# Side-chain changes in a nanobody against Crl

The target was the sigma factor-binding protein Crl from Enterobacterales: MTSSLNPTRGKLLKRFAQIGPYIREQQCQESQFFFDCLAVCVNKKVVPEKREFWGWWMKLERNNEQLIYHYQIGLFDKNGDWIHQNISKNDVAESINETLIRFHQFLKTAVSELEMTLIPDEKMNKFPLPIQP

The starting nanobody, numbered sequentially along its chain, was: QLQLVESGGGLVQAGGSLRLSCTASGSAILMGWFRQGPGKEREFVAVIFRSSGSAYYVDSVKGRFTISRDNAKNTLYLQMNSLKSEDTAVYYCAAFEYVGSTWTPYWGKGTRVTVSS

Computed backbone of the complex, before any changes:
Amino acid sequence: MTSSLNPTRGKLLKRFAQIGPYIREQQCQESQFFFDCLAVCVNKKVVPEKREFWGWWMKLERNNEQLIYHYQIGLFDKNGDWIHQNISKNDVAESINETLIRFHQFLKTAVSELEMTLIPDEKMNKFPLPIQP
Amino acid sequence: QLQLVESGGGLVQAGGSLRLSCTASGSAILMGWFRQGPGKEREFVAVIFRSSGSAYYVDSVKGRFTISRDNAKNTLYLQMNSLKSEDTAVYYCAAFEYVGSTWTPYWGKGTRVTVSS
Repeated sequence: MTSSLNPTRGKLLKRFAQIGPYIREQQCQESQFFFDCLAVCVNKKVVPEKREFWGWWMKLERNNEQLIYHYQIGLFDKNGDWIHQNISKNDVAESINETLIRFHQFLKTAVSELEMTLIPDEKMNKFPLPIQP
Repeated sequence: QLQLVESGGGLVQAGGSLRLSCTASGSAILMGWFRQGPGKEREFVAVIFRSSGSAYYVDSVKGRFTISRDNAKNTLYLQMNSLKSEDTAVYYCAAFEYVGSTWTPYWGKGTRVTVSS
């Protein structure tokens, strides 16, 4: 019988932490999980505490056996905030999107192992990932 | 606009092999293969990044298909081994450019692959 349709929040957190150093537990809520990746340093010559990074963040919203994801590619600024900013350099865009595609693949595997379904938020305003299921 | 021309499709026996090619009119940071089987939606098969050469595959083709690209010739390949009837589809070459925080897709016209028993 379908006994594992509702894993606990703790079980989800434990499994998501095994994907890699992406989950930000301090920014997670009861039914929402937050991940980010600081993929490419903007300027390595700036002192570490003022460095900015191109990257992405992703939120999962739990609805029963579904996890609805929403992501944004952008800039992690020197104040520690994610902001939307266009990426003009193709090598930067390549690096960011490769990390996001890889993470999405690992996340899909983890969610499937938990007998849940990972689906994109239909309300996203941005071009979806090229290889989304 | 980026032009993509596929070739190499055809009729092949189950268990056989086929190699698809796609020539692009320019360089794209992400290229890949998608396919549309009879009565199905277009599905992802494989993609490959220009600089890293990292490749990603749908689970159903892992270990059987190999994507590669020759950046000097702007040519994308798909080596398909151990073909199954489920692989019967029109295969589309795709290229993706990243402009203004969005991916812009470009598609070929497709090449038909038929796998017979």

All structures and binding changes here were predicted by computation, not observed in experiments.

## Glu97 to Lys, Val99 to Ala

The first mutant changed binder Glu97 to Lys and Val99 to Ala. Neither original residue had a lasting contact with Crl. The pair was computed to be neutral, so the starting design remained the parent. The replacements made no steady contact either, which probably explained why even a charge reversal was tolerated.

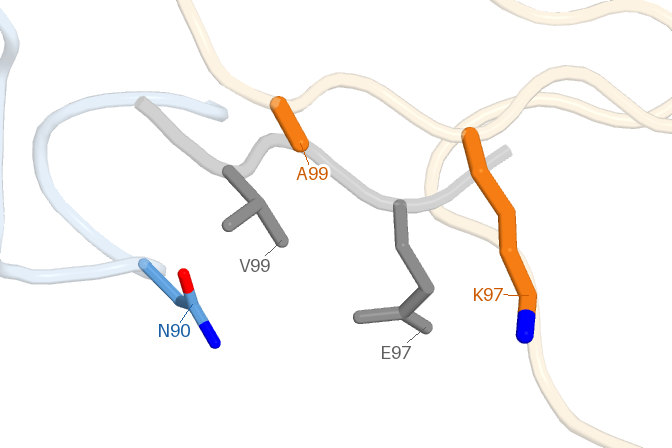
Binder Glu97 to Lys and Val99 to Ala, with old side chains gray, new ones orange and target Asn90 blue. Dashes in these pictures mark polar contacts in a single prediction; the text follows the consensus of the predictions, so the two can differ.

## Phe49 to Asn, Tyr98 to Phe

Binder Phe49 lay against Crl's helical residues Glu94, Asn97, Glu98 and Ile101, while Tyr98 touched target Ile73, Ile87 and Ala93. Changing them to Asn and Phe was computed to be strongly unfavorable. No reliable binding arrangement emerged, perhaps because the small, polar Asn could not cover the helix as a ring did.

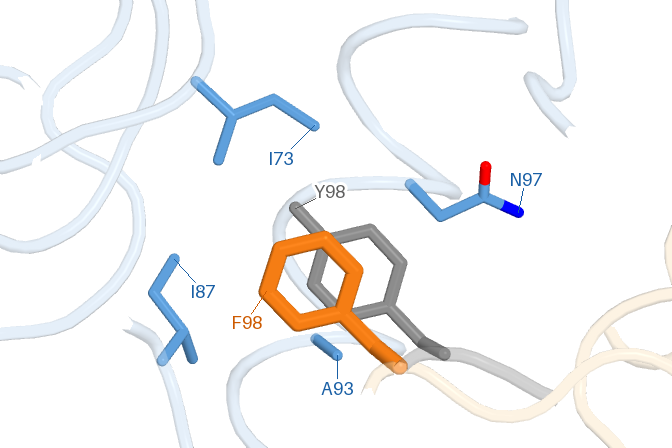
Binder Tyr98 to Phe, with target Ile73, Ile87 and Ala93.

## Phe49 to Lys, Ser52 to Lys

Lysines replaced the binder's helix-facing Phe49 and its Ser52, which hydrogen-bonded to target Glu98. This mutant was computed to be highly unfavorable and could not be placed with confidence. Positive charge near Crl's glutamates apparently did not make up for a ring and a short hydrogen-bond donor.

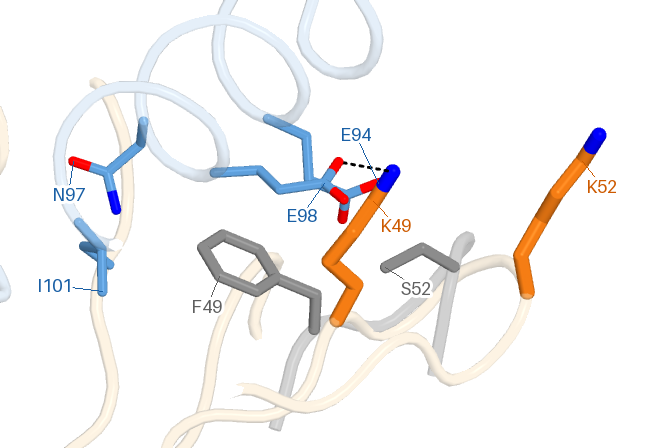
Binder Phe49 to Lys and Ser52 to Lys, with target Glu94 and Glu98.

## Phe49 to Asn, Arg50 to Asn

Here binder Phe49 became Asn, as did Arg50, which had a backbone hydrogen bond to target Glu94. The computed effect was very unfavorable. The complex was left undefined, and the missing ring was again a plausible cause.

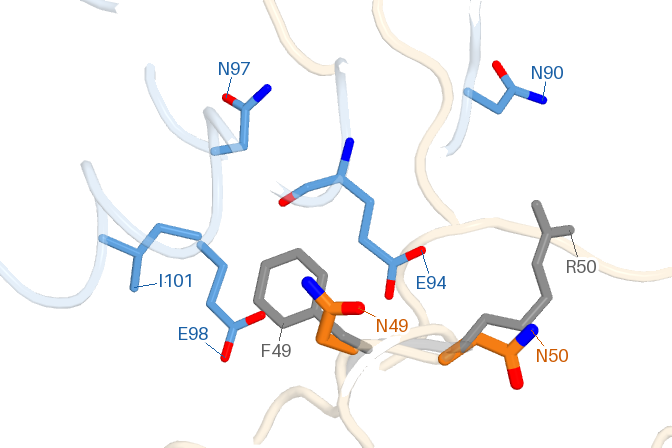
Binder Phe49 to Asn and Arg50 to Asn, overlaid on the parent's pose, with target Glu94 and Ile101.

## Ile29 to Met, Phe49 to Arg, Ser101 to Asn

Binder Ile29 touched target Asn90 and Glu94, and Ser101 hydrogen-bonded to target Asn86. They became Met and Asn, alongside Phe49 to Arg. Together these were computed to be strongly unfavorable. With no dependable structure, contacts could not show which change was responsible.

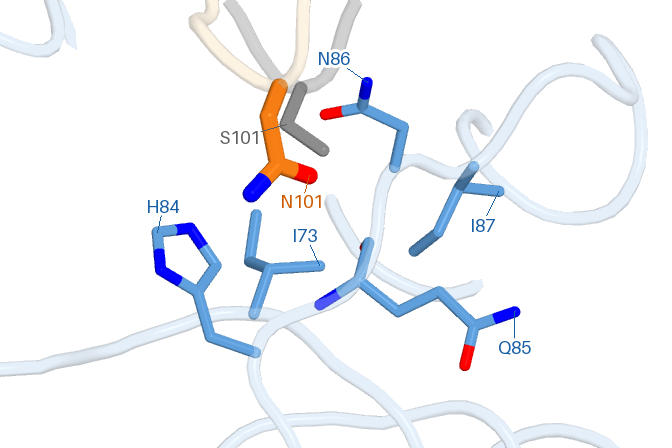
Binder Ser101 to Asn, with target Gln85, Asn86 and Ile87.

## Ile29 to Leu, Arg50 to Gly, Ser101 to Asn

Beside target Glu94, binder Ile29 became Leu and Arg50 became Gly; beside target Asn86, Ser101 became Asn. This mutant was computed to be favorable and became the parent.

Leu29 kept the same partners, and Gly50 only grazed Crl. Asn101 rested against target Ile73 and Asn86 and hydrogen-bonded to the backbone of Gln85 and Ile87. An amide suits exposed loop backbone, so it may have contributed, although no change was isolated.

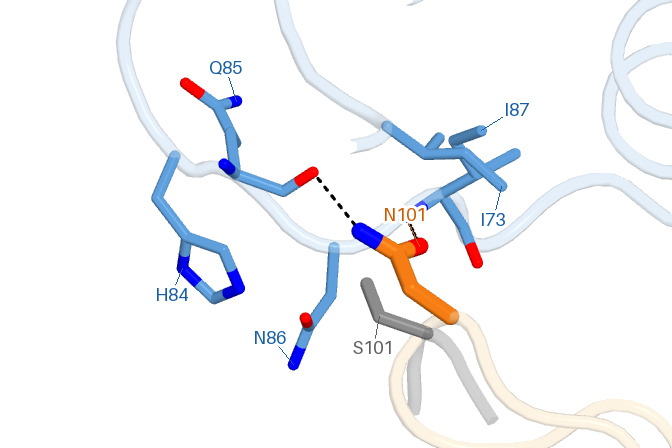
Binder Ser101 to Asn, with target Ile73 and His84 through Ile87.

## Leu29 to Ile, Ser51 to Arg

Binder Leu29, against target Asn90 and Glu94, returned to Ile, and Ser51, with a backbone hydrogen bond to Glu94, became Arg. Predicted binding was essentially unchanged, and the parent stayed. Ile29 touched only Asn90, while Arg51 kept the bond and leaned on Glu94, possibly an even trade.

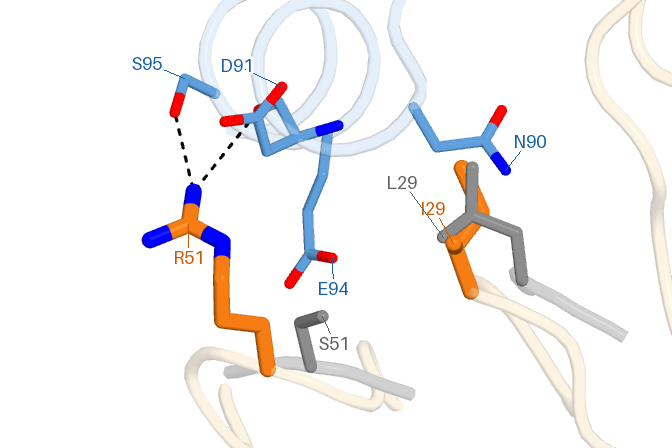
Binder Leu29 to Ile and Ser51 to Arg, with target Asn90 and Glu94.

## Tyr98 to Phe, Thr102 to Gln

In this parent, binder Tyr98 contacted target Ala93 and Asn97, and Thr102 brushed target Asn125. Changing them to Phe and Gln was computed to be favorable, and both were carried forward. Phe98 added target Ile73 to its partners, while Gln102 stayed peripheral. Dropping the hydroxyl may have suited this largely nonpolar patch, though the changes were not separated.

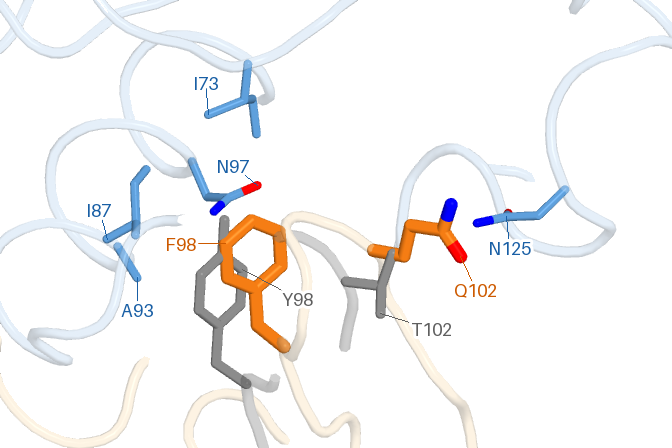
Binder Tyr98 to Phe and Thr102 to Gln, with target Ile73, Ala93 and Asn125.

## Tyr56 to Lys, Phe96 to Leu

Binder Tyr56, lying on target Ile101, Arg102 and Gln105, became Lys. Binder Phe96, on target Phe127 and Pro130, became Leu. The result was computed to be very unfavorable, with no trustworthy placement. Two flat packing surfaces were gone, and Arg102 may also have repelled the lysine.

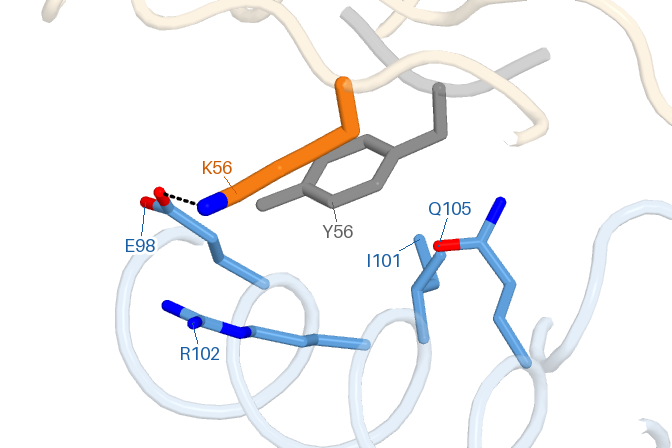
Binder Tyr56 to Lys, with target Ile101, Arg102 and Gln105.

## Tyr56 to Asn, Asn101 to Tyr

The same binder Tyr56 became Asn, while Asn101, bonded to the backbone of target Ile73, Gln85 and Ile87, became Tyr. The exchange was computed to be highly unfavorable. The binder's position was uncertain; Asn may have been too small for the helix, or Tyr too bulky for the loop.

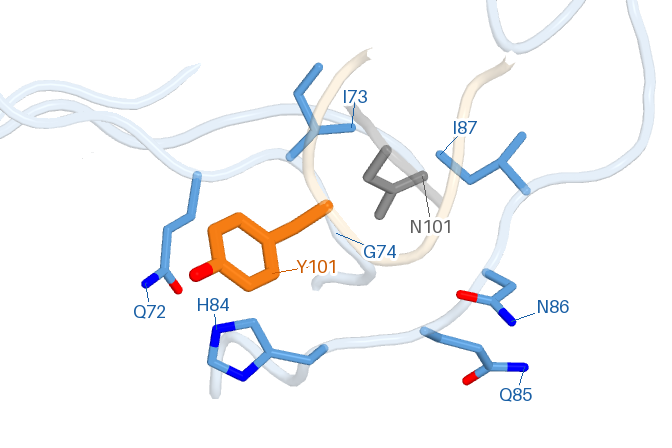
Binder Asn101 to Tyr, with target Ile73, Gln85 and Ile87.

## Phe49 to Arg, Ser52 to Asn

On the Crl helix, binder Phe49 became Arg, and Ser52, bonded to target Glu94 and Glu98, became Asn. A strongly unfavorable effect was computed.

Arg49 formed a salt bridge with target Glu98 and a hydrogen bond to Ser95, but lacked the ring's contacts with Asn97 and Ile101. Binder Asn52 had no stable partner, and Ser54 and Tyr57 lost hydrogen bonds. New contacts, including a salt bridge from binder Glu41 to target Lys108, evidently could not replace the original fit.

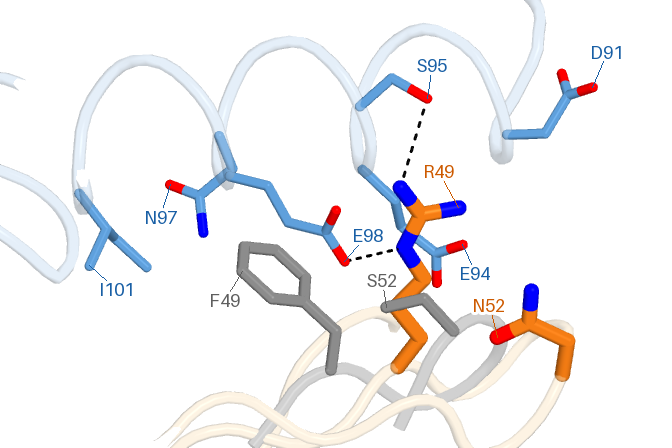
Binder Phe49 to Arg and Ser52 to Asn, with target Glu94, Ser95 and Glu98.

## Phe49 to Lys, Phe98 to Trp

Binder Phe49 and Phe98, which both touched target Asn97, became Lys and Trp. This was computed to be very unfavorable, and no clear complex formed in the model. Since every mutant lacking Phe49 had fared badly, it revealed little about Trp98.

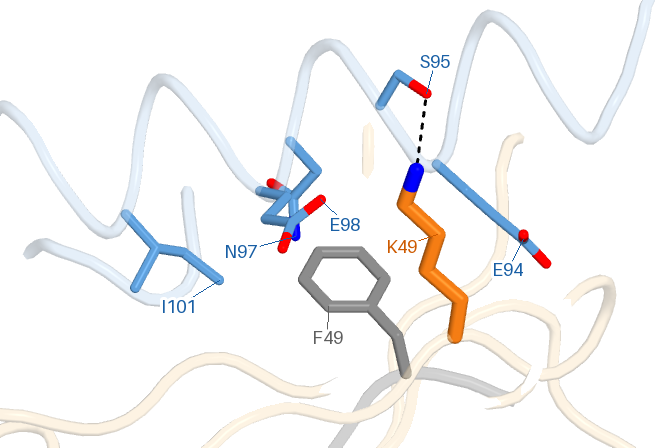
Binder Phe49 to Lys, with target Glu94, Asn97, Glu98 and Ile101.

## Leu29 to Thr, Phe98 to Met, Pro105 to Leu

Binder Leu29 met target Asn90 and Glu94, Phe98 met target Ile73, Ala93 and Asn97, and Pro105 met target Phe127. Replacing them with Thr, Met and Leu was computed to be strongly unfavorable. Thr29 retained only Glu94, Met98 only Ala93, and Leu105 nothing steady. Thinner packing across several patches was the likely cost.

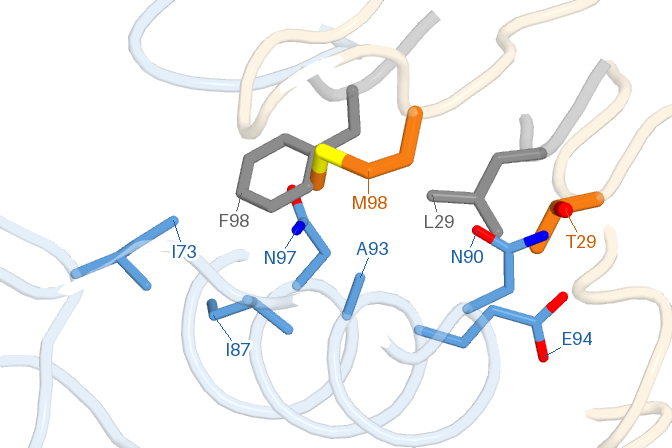
Binder Leu29 to Thr and Phe98 to Met, with target Ile73, Asn90 and Ala93.

## Gly50 to Arg, Phe96 to Tyr, Phe98 to Ile

Binder Gly50, by now backbone-bonded to target Glu94, became Arg. Phe96, against target Phe127 and Pro130, became Tyr, and Phe98, in Crl's Ile73 patch, became Ile. The combination was computed to be highly unfavorable. Arg50 kept the bond, but Tyr96 lost Phe127 and Ile98 scarcely reached target Ala93, pointing to lost aromatic packing.

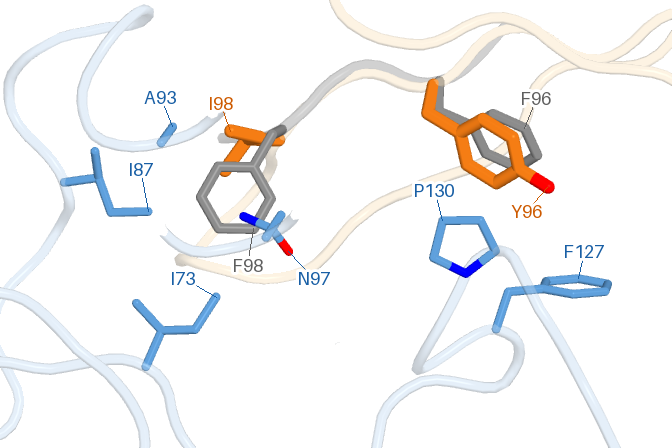
Binder Phe96 to Tyr and Phe98 to Ile, with target Ala93, Phe127 and Pro130.

## Leu30 to His, Ser52 to Asn, Trp103 to Met

Binder Leu30 and Trp103 both touched target Pro130, and Trp103 also lay against and hydrogen-bonded to target Asn97. They became His and Met, with Ser52 to Asn beside target Glu98. The computed outcome was very unfavorable, without a credible docking. Met could not supply the indole's hydrogen bond, one of several possible causes.

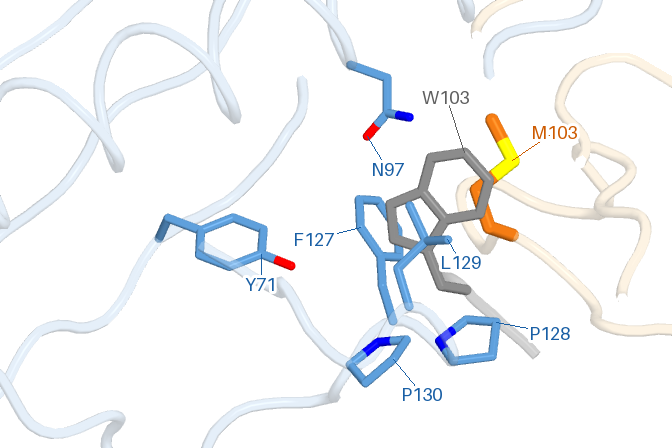
Binder Trp103 to Met, with target Asn97, Phe127 and Pro130.

## Phe49 to His, Gly100 to Leu, Asn101 to Ser

Binder Phe49 on the target helix became His, Gly100 at the edge of target Asn86 became Leu, and the loop-binding Asn101 returned to Ser. These changes were computed to be strongly unfavorable. No settled geometry was available to explain why, so the smaller, more polar His ring was only one suspect.

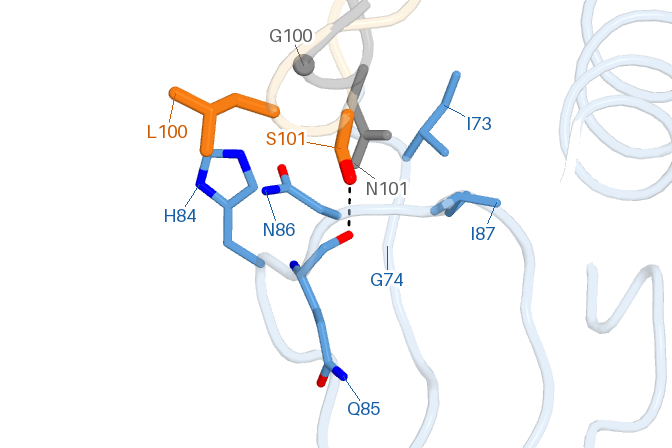
Binder Gly100 to Leu and Asn101 to Ser, with target Gln85, Asn86 and Ile87.

## Ser51 to Leu, Thr104 to Tyr

Binder Ser51, bonded to target Glu94 through backbone and side chain, became Leu. Thr104, without a regular partner, became Tyr. The mutant was computed to be favorable and was kept.

Leu51 preserved the backbone bond and spread over target Asn90, Asp91 and Glu94, although binder Tyr56 lost packing against target Arg102 and Gln105. Tyr104 made no lasting contact, so Leu51 was the likelier, though unproven, contributor.

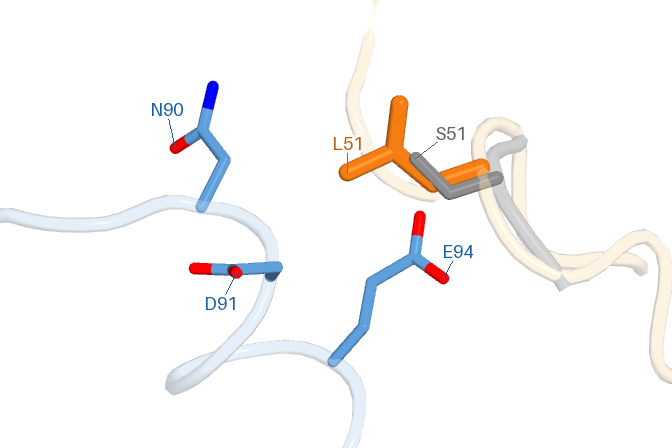
Binder Ser51 to Leu, with target Asn90, Asp91 and Glu94.

## The resulting design and what Crl wanted

The best design overall was: QLQLVESGGGLVQAGGSLRLSCTASGSALLMGWFRQGPGKEREFVAVIFGLSGSAYYVDSVKGRFTISRDNAKNTLYLQMNSLKSEDTAVYYCAAFEFVGNQWYPYWGKGTRVTVSS

It carried Ile29 to Leu, Arg50 to Gly, Ser51 to Leu, Tyr98 to Phe, Ser101 to Asn, Thr102 to Gln and Thr104 to Tyr, and was computed to be far more favorable than the start.

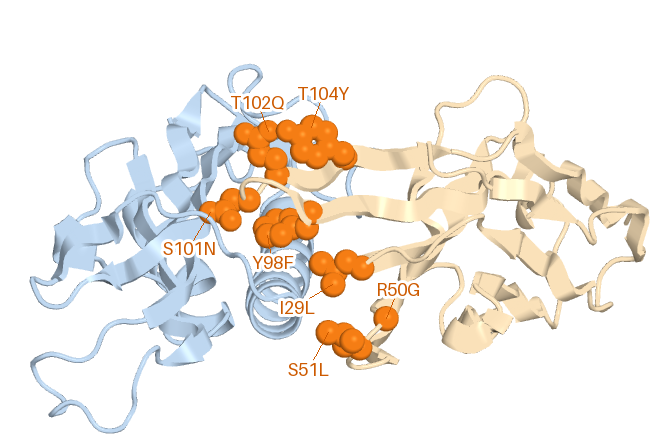
The final complex, with Crl pale blue, the binder pale orange and changed side chains as orange spheres.

Along Crl's helix, the predictions favored a binder with Phe49 and Tyr56 for packing, leucines at 29 and 51, and small hydroxyl donors at 52 and 54 for target Glu98. They favored binder Phe98 by target Ile73 and Ala93, an amide at binder 101 for the neighboring loop backbone, and binder Leu30, Phe96, Trp103 and Pro105 around target Phe127 and Pro130.

Because changes came in groups, individual roles remained inferences. Still, the predictions argued against trading the interface rings for nonaromatic side chains, and most consistently against replacing binder Phe49 with a polar or positive residue, however inviting Crl's nearby glutamates looked.